Client: The target is a DUF4347 domain-containing protein from Burkholderiaceae: MSPVHSADLLFTPTEDRNAIKVDVPSKRLYFSIYYYTKDDAFKRASQTKEREIKGRSDWKPARDTFVAIEVRTEADFRAAWARVMKQAKDEGYVVAEGHLFTHASKPKGGRGGLEFAAIPGTGDGTITREEVSQLAKLPWQKAGELILYGCNTGRAGEGRSWTPAQAFADAQGVKTSGTTGYAYFSTSRDKHVKITDSSTEVYLHPYKWGKNGYFGDGEAMPDKIFTPAK

The starting nanobody, numbered sequentially, is: EVQLVESGGGLVQTGDSLRLSCAASGSDLRLIAMAWFRQAPGKQRELVARVHSDDDIDYADFAKVRFTISRDTAKQTVYLQMSSLRPEDTAVYYCAVRTISPEYWGQGTQVTVSS

Backbone model:
């Protein structure tokens, strides 16, 4: 059993230049892929973003959907990406926003990128530049965007290093943002405030160093936005 | 949860070298940074050095020349090599680690530098 695909609702174009063209609003898919932790901090950050998106004035529950997928390994991440692609294609969604709540590190040599659990014999737990280029290109809406929340995903390492957010932007053809520092969980977007086990408003974001070099309580650092290269 | 084991403190003479170690353990361990702080009697705790998971390093100004922080990723261990020690380096040295959410502190190891 499959619902009627939104493409089946397209306007009937006419040969007459005076005809009124009727556009059918696209079904929008929003997704998050978040790393598993025992304290559910990544999950809570994903849930915070979901509530924010569903609270927007242009969110239509009958038309739009949010898909949240928990991952532990790089294989899980690739499967989650494929699942988003399959759902968008099969059910006629355009992808409006993607949110990746994962660990990450600056590239160094051929290493770095998004980081997941390593399983002996299957990989080192890292999604590298090459593996990013192999992900299926999602059917992004024109103003679609991808957001990376992991540490330094908007920074390159030294020399011949790559930038994770730029690599995603190039591979996906979509505006992609990454972080300009080391990310932490916080109950406030603007300033680092440590989360507790009961915190339900959770943000993952980089913050400046606090007074006397202590971790936390610094101001939020800006994101960096990357566009696809030619 | 993360557990920290510090070692390497002791009594030394002015001009000596000393190496502090801190091993981190725990399930599902993902450390963003490992750091050394120190606290002399009657003073506030202050950063000595910090190394990030991607090997970026920050030093306090007093530490830049005489101290070296390093880590062994396989052992999840951070080291502080202290050289040309002075009596003013006398303090309890604390290992601290930052995960993406909570931070954890060791119990401290005493370093005493005699004249």
């Amino acid at each position: 059993m499959s619902p009627v695909h939104s493409a089946d609702l397209l306007f009937t174009p006419t040969e007459d230049r005076n005809a009124i063209k009727v556009d059918v609003p696209s079904k929008r898919l929003y997704f998050s892929i978040y790393y598993y932790t025992k304290d559910d901090a990544f999950k809570r950050a994903s849930q915070t973003k979901e509530r924010e998106i569903k609270g927007r004035s242009d969110w239509k529950p009958a038309r739009d959907t949010f898909v949240a997928i928990e991952v532990r390994t790089e294989a899980d991440f690739r499967a989650a990406w494929a699942r988003v692609m399959k759902q968008a294609k099969d059910e006629g969604y355009v992808v409006a926003e993607g949110h990746l709540f994962t660990h990450a590190s600056k590239p160094k040599g051929g290493r770095g990128g998004l980081e997941f659990a390593a399983i002996p014999g299957t990989g080192d737990g890292t999604i590298t530049r090459e593996e990013v280029s192999q992900l299926a290109k999602l059917p992004w809406q024109k103003a679609g965007e991808l957001i990376l929340y992991g540490c330094n995903t908007g920074r390159a390492g030294e020399g011949r290093s790559w930038t994770p957010a730029q690599a995603f932007a190039d591979a996906q053809g979509v505006k992609t943002s990454g972080t300009t520092g080391y990310a932490y969980f916080s109950t406030s977007r603007d300033k680092h405030v440590k989360i507790t086990d009961s915190s339900t408003e959770v943000y993952l974001h980089p913050y400046k160093w606090g007074k006397n070099g202590y971790f936390g309580d610094g101001e939020a650092m800006p994101d960096k936005i990357f566009t696809p290269a030619k | 949860e993360v557990q920290l084991v510090e070692s390497g403190g002791g009594l030394v003479q002015t001009g000596d070298s000393l190496r502090l170690s801190c091993a981190a353990s725990g399930s599902d361990l993902r450390l963003i940074a490992m750091a050394w702080f120190r606290q002399a009697p009657g003073k506030q705790r202050e950063l000595v050095a910090r190394v990030h998971s991607d090997d970026d390093i920050d030093y306090a100004d007093f530490a830049k020349v005489r101290f070296t922080i390093s880590r062994d990723t396989a052992k999840q261990t951070v080291y502080l090599q202290m050289s040309s020690l002075r009596p003013e380096d006398t303090a309890v040295y604390y290992c601290a680690v930052r995960t993406i959410s909570p931070e954890y502190w060791g119990q401290g190891t005493q370093v005493t530098v005699s004249s």

Consultant: All structures and outcomes here are computed predictions, untested by experiment.

Client: What does D54T do to the binder?

Consultant: It is expected to hurt. D54, in CDR2, forms a salt bridge with the target's K106 and hydrogen-bonds and packs with its Y182. Small, neutral threonine probably gives up the charge pairing without adding useful surface, though this mutant's position on the target is uncertain.

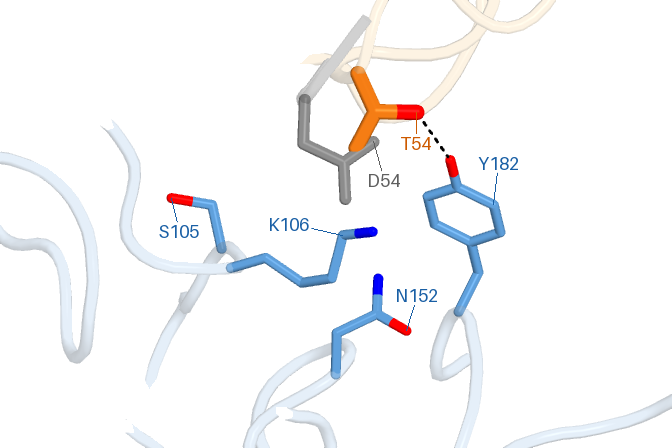
D54T near the target's K106 and Y182, with the old side chain gray, the new orange and target residues blue. Throughout, dashed lines are the polar contacts of just the one model drawn; only those that persist from model to model count as bonds in the text.

Client: And E103M, in CDR3?

Consultant: A predicted loss, with no reliable binding pose. E103 lies against the target's F215 and K194, forming a salt bridge with the lysine. Methionine has no charge to offer, which may explain it.

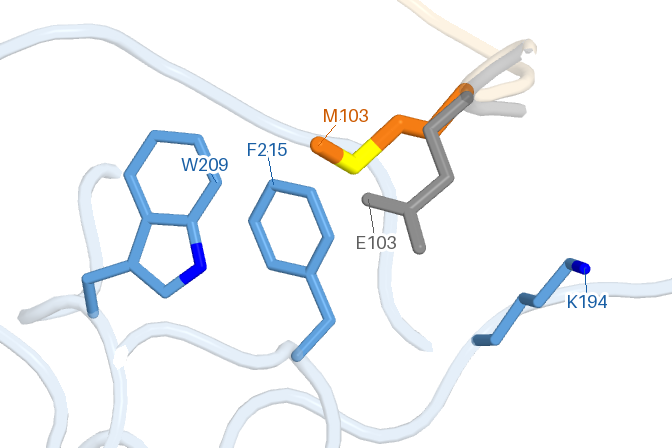
E103M with the target's K194, W209 and F215.

Client: What about E103R?

Consultant: It is expected to be a much weaker binder. Its placement is unresolved, but arginine would replace attraction to the target's K194 with repulsion.

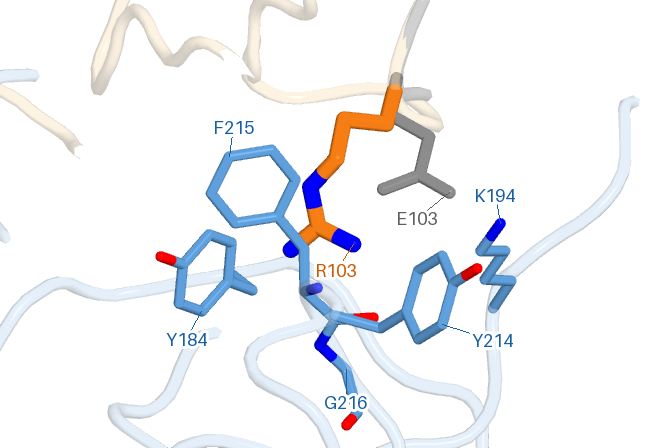
E103R laid onto the earlier design's pose, near the target's K194 and F215.

Client: How does R50A with I100F fare?

Consultant: The pair is predicted to be deleterious. R50, in CDR2, rests on the target's W209. I100, in CDR3, nestles among the target's F42, H103, F185 and L204, with a backbone hydrogen bond to F185. Alanine could leave a gap and phenylalanine could crowd that pocket, but the pose is uncertain and neither swap is isolated.

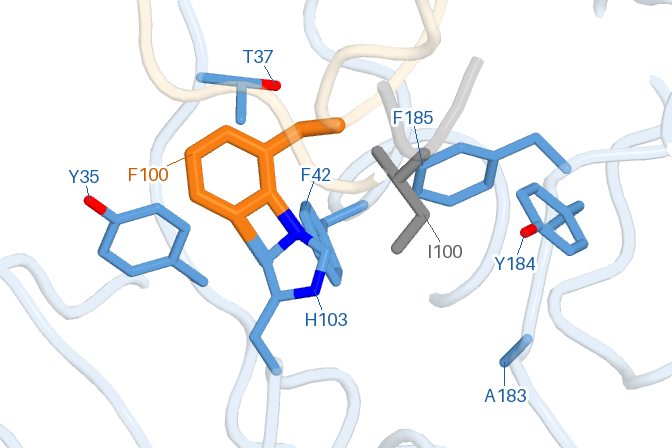
I100F among the target's F42, H103 and F185.

Client: What happens with I32M, in CDR1?

Consultant: A large predicted loss. I32 sits against the target's Y182 and Y184. A compact, branched side chain may fit these rings better than flexible methionine, although no dependable pose supports that.

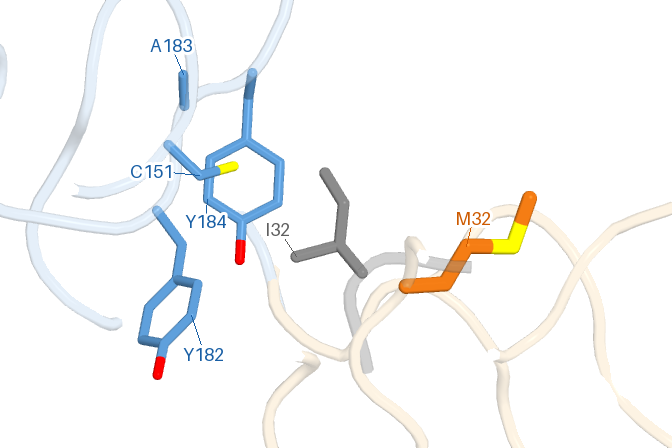
I32M laid onto the earlier design's pose, beside the target's Y182 and Y184.

Client: And D28L, in the same loop?

Consultant: This mutant is a poorer predicted binder, with an unsettled pose. D28 has no consistent contact with the target here, so the contacts don't explain it.

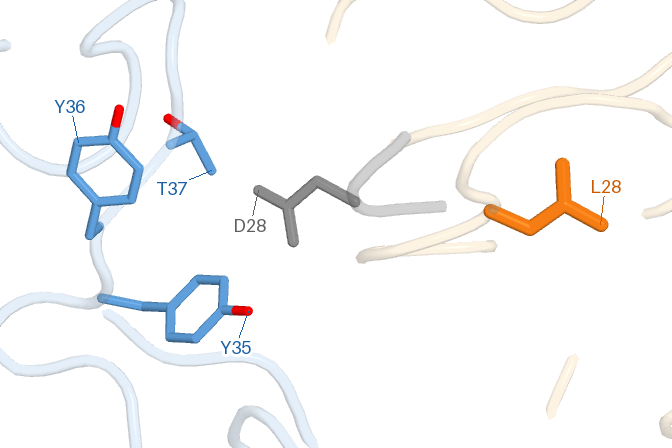
D28L laid onto the earlier design's pose, near the target's Y35, Y36 and T37.

Client: What comes of H52K plus E103F?

Consultant: Together they are expected to hurt. H52, in CDR2, packs against the target's Y182; lysine lacks its ring, while phenylalanine at 103 cannot pair with the target's K194. Either could matter, and the mutant cannot be placed reliably.

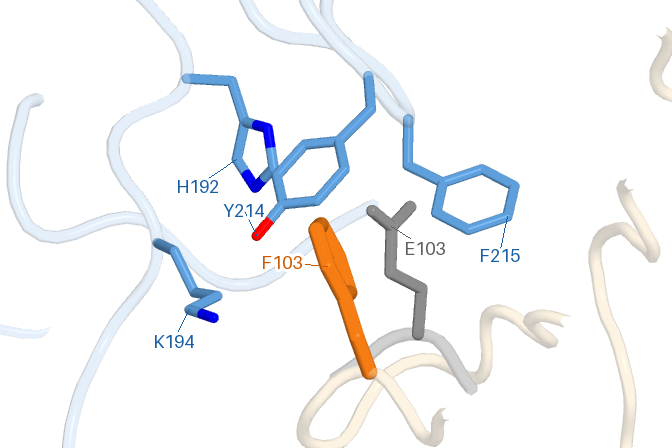
E103F near the target's H192, K194 and F215.

Client: And E103Y alone?

Consultant: It is expected to be a weaker binder, again without a clear pose. Every replacement so far removes the negative charge facing the target's K194, suggesting that a ring cannot substitute for it.

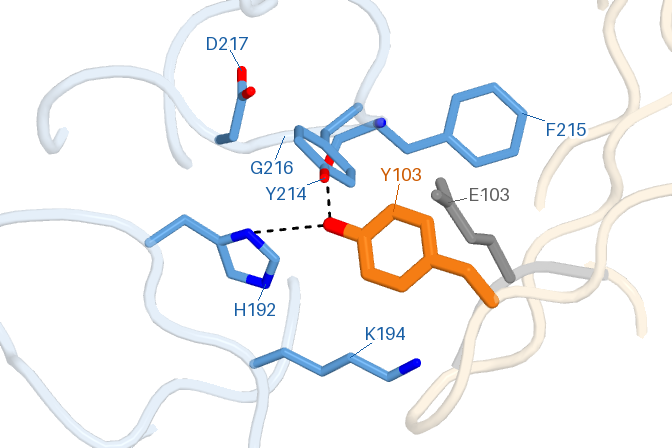
E103Y near the target's K194, Y214 and F215.

Client: What about R98S, in CDR3?

Consultant: It is predicted to be neutral, so the starting design remains the reference. R98 packs against the target's Y184 and F215 and hydrogen-bonds to its H192; serine only grazes the two rings. The binder's R30 and I32 lose contacts, while its L31 picks up the target's H103 and E115, perhaps compensating.

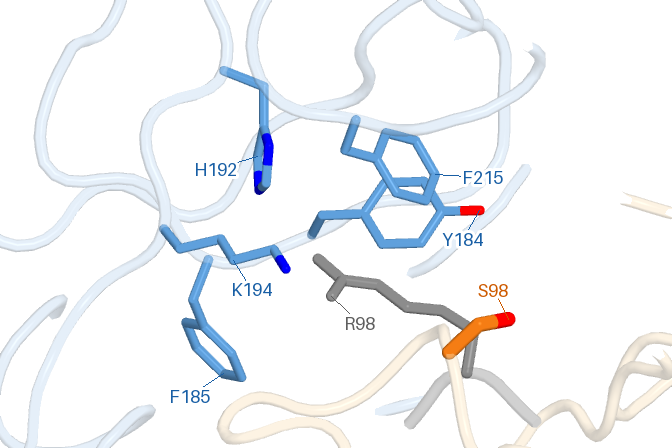
R98S with the target's Y184, H192 and F215.

Client: How about D56P with I100L?

Consultant: A predicted loss, with the pose in doubt. D56, in CDR2, forms salt bridges with the target's K106 and R155 and a hydrogen bond with its Y182, which proline's side chain cannot do. Leucine also changes the shape offered to the target's F42 pocket. Their effects cannot be separated.

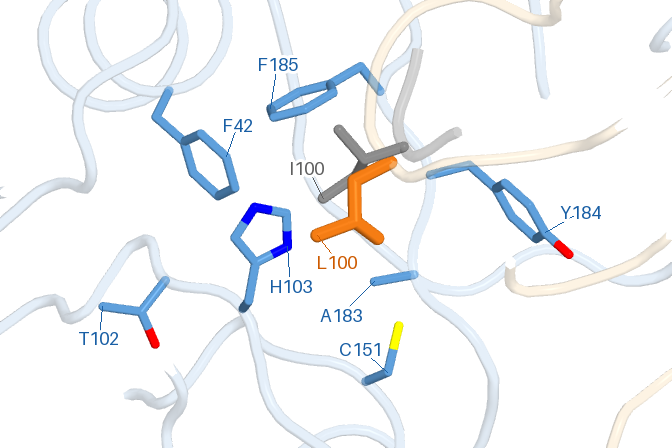
I100L among the target's F42, H103 and F185.

Client: What do D54W and R98F do together?

Consultant: This mutant is expected to be a much stronger binder and becomes the reference. W54 gives up the salt bridge but spreads over the target's K106, P107, N152, R155 and Y182, its backbone hydrogen-bonding to Y182. F98 meets the target's W209 and F215, and the binder's H52 also reaches W209. Broad aromatic packing plausibly outweighs the lost charge pairs, including those of the binder's D55 and D56 with the target's K108 and K106, respectively. Neither swap can take the credit alone.

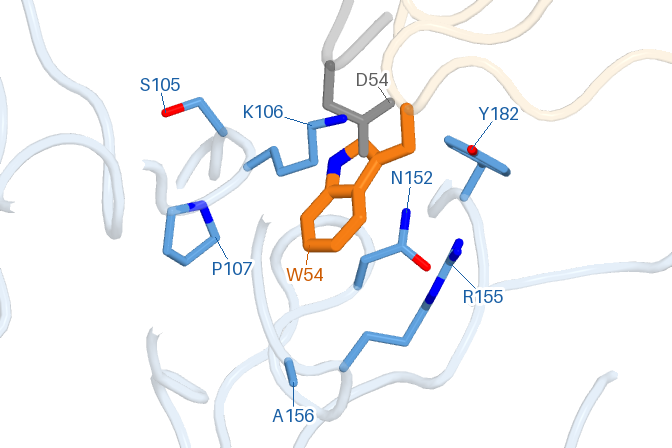
D54W with the target's K106, P107, N152, R155 and Y182.

Client: What does H52V do on that background?

Consultant: It is predicted to be strongly deleterious and leaves no trustworthy pose. H52 now touches both Y182 and W209 on the target, and valine is probably too short to span them.

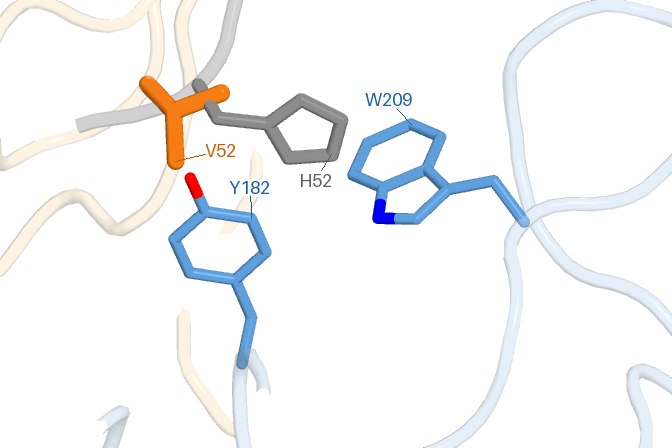
H52V with the target's Y182 and W209.

Client: And P102D, in CDR3?

Consultant: A large predicted gain, making this the reference. Proline has no lasting target contact, whereas aspartate forms a salt bridge with the target's K194, which the binder's E103 no longer pairs with. Supplying that acid probably helps. Elsewhere, the binder's R30 gains a salt bridge with the target's E115 and its R45 packs against Y214, while its D28 loses a hydrogen bond to the target's Y35.

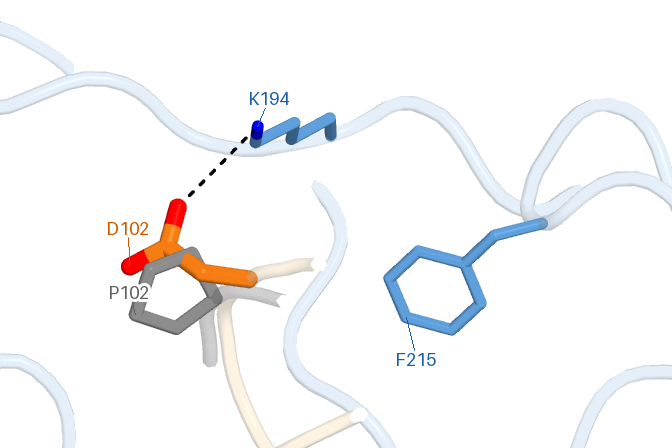
P102D with the target's K194 and F215.

Client: What about S53I, in CDR2?

Consultant: Predicted binding is essentially unchanged, so the swap is not kept. Serine just brushes the target's Y182 and isoleucine packs against it, but the binder already surrounds that ring, so more contact may add little.

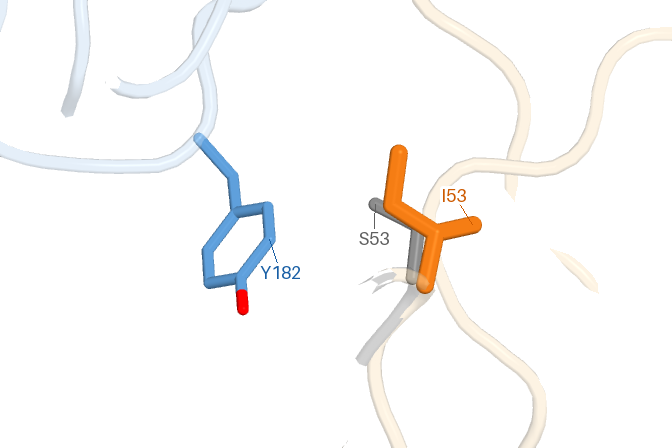
S53I beside the target's Y182.

Client: And F98T with E103Q?

Consultant: The pair is predicted to be neutral, and the reference stays. T98 keeps contact with the target's W209 and trades F215 for packing and a hydrogen bond with Y184, while the binder's H52 loses W209. Q103 lies against the target's F215 as glutamate does. With the binder's D102 serving K194, the charge at 103 seems dispensable, though the two swaps could offset each other.

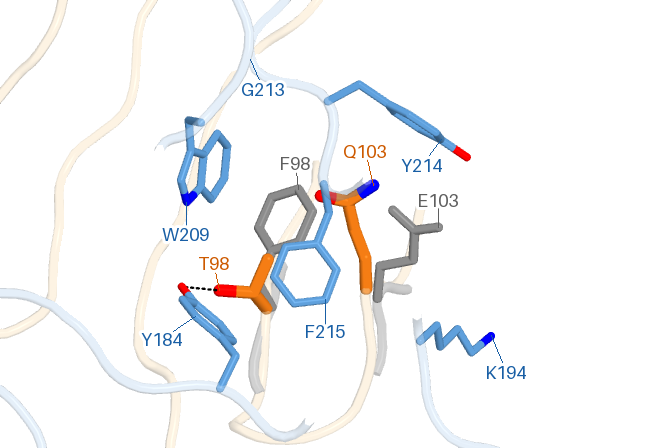
F98T and E103Q with the target's Y184, K194, W209 and F215.

Client: What does D56G do?

Consultant: It is a much poorer predicted binder. Glycine loses the salt bridge to the target's R155 and both the hydrogen bond and packing with its Y182. The binder's W54 also loses R155, and its framework residues F37 and R45 lose the target's G213 and Y214, respectively. Despite new contacts from the binder's R30 and I100, this suggests D56 steadies the wider interface.

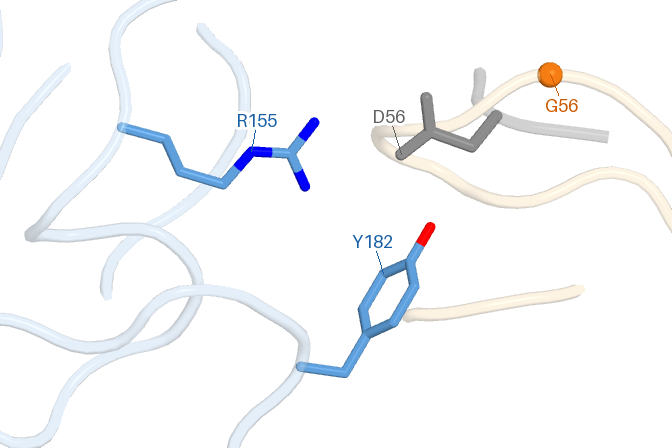
D56G with the target's R155 and Y182.

Client: And R50P?

Consultant: It is expected to hurt badly. R50 lies against the target's W209 and hydrogen-bonds to its G213 backbone; proline holds neither contact. The binder's W54 also loses the target's K106, P107 and A156, possibly because proline distorts the strand leading into CDR2.

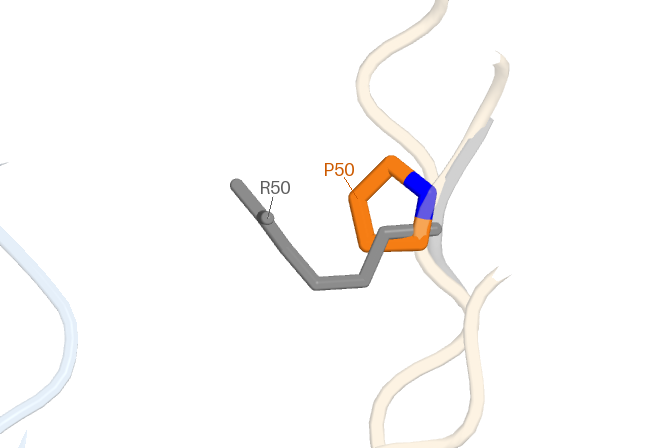
R50P, with the old binder laid onto the new pose and no target residue close enough to draw.

Client: Which design is best overall?

Consultant: The one carrying D54W, R98F and P102D, a far better predicted binder than the start, with a confidently modelled interface: EVQLVESGGGLVQTGDSLRLSCAASGSDLRLIAMAWFRQAPGKQRELVARVHSWDDIDYADFAKVRFTISRDTAKQTVYLQMSSLRPEDTAVYYCAVFTISDEYWGQGTQVTVSS

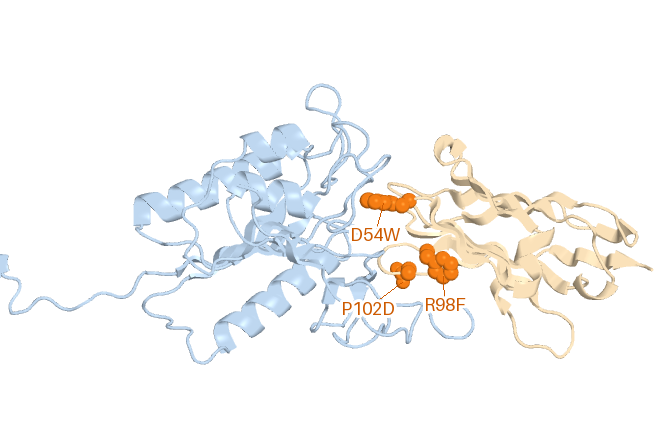
The final complex, with the target pale blue, the binder pale orange and side chains differing from the start as orange spheres.

Client: What does this target want from a binder?

Consultant: The predictions favor close packing against its aromatic residues, supported by well-placed acids. On the binder, that means branched I32 against the target's Y182 and Y184, the ring of H52 between Y182 and W209, and long R50 reaching W209 and G213. Tryptophan at 54 covers the target's patch around K106 and R155, although its predicted benefit appears only alongside F98. The binder's I100 fills the pocket by the target's F42 and F185, and both mutants replacing it are predicted losses, each with a second swap. Framework F37, R45 and W105 rest against the target's Y214.

The favored acids are D56, facing the target's R155, and one in CDR3 facing its K194, preferably D102. Binder positions 53 and 98 look more tolerant, as does glutamine at 103 once D102 is present. The predictions disfavor positive charge facing K194, removing the only acid near it, methionine at 32, leucine at 28, threonine at 54, and short side chains or proline at 50, 52 and 56.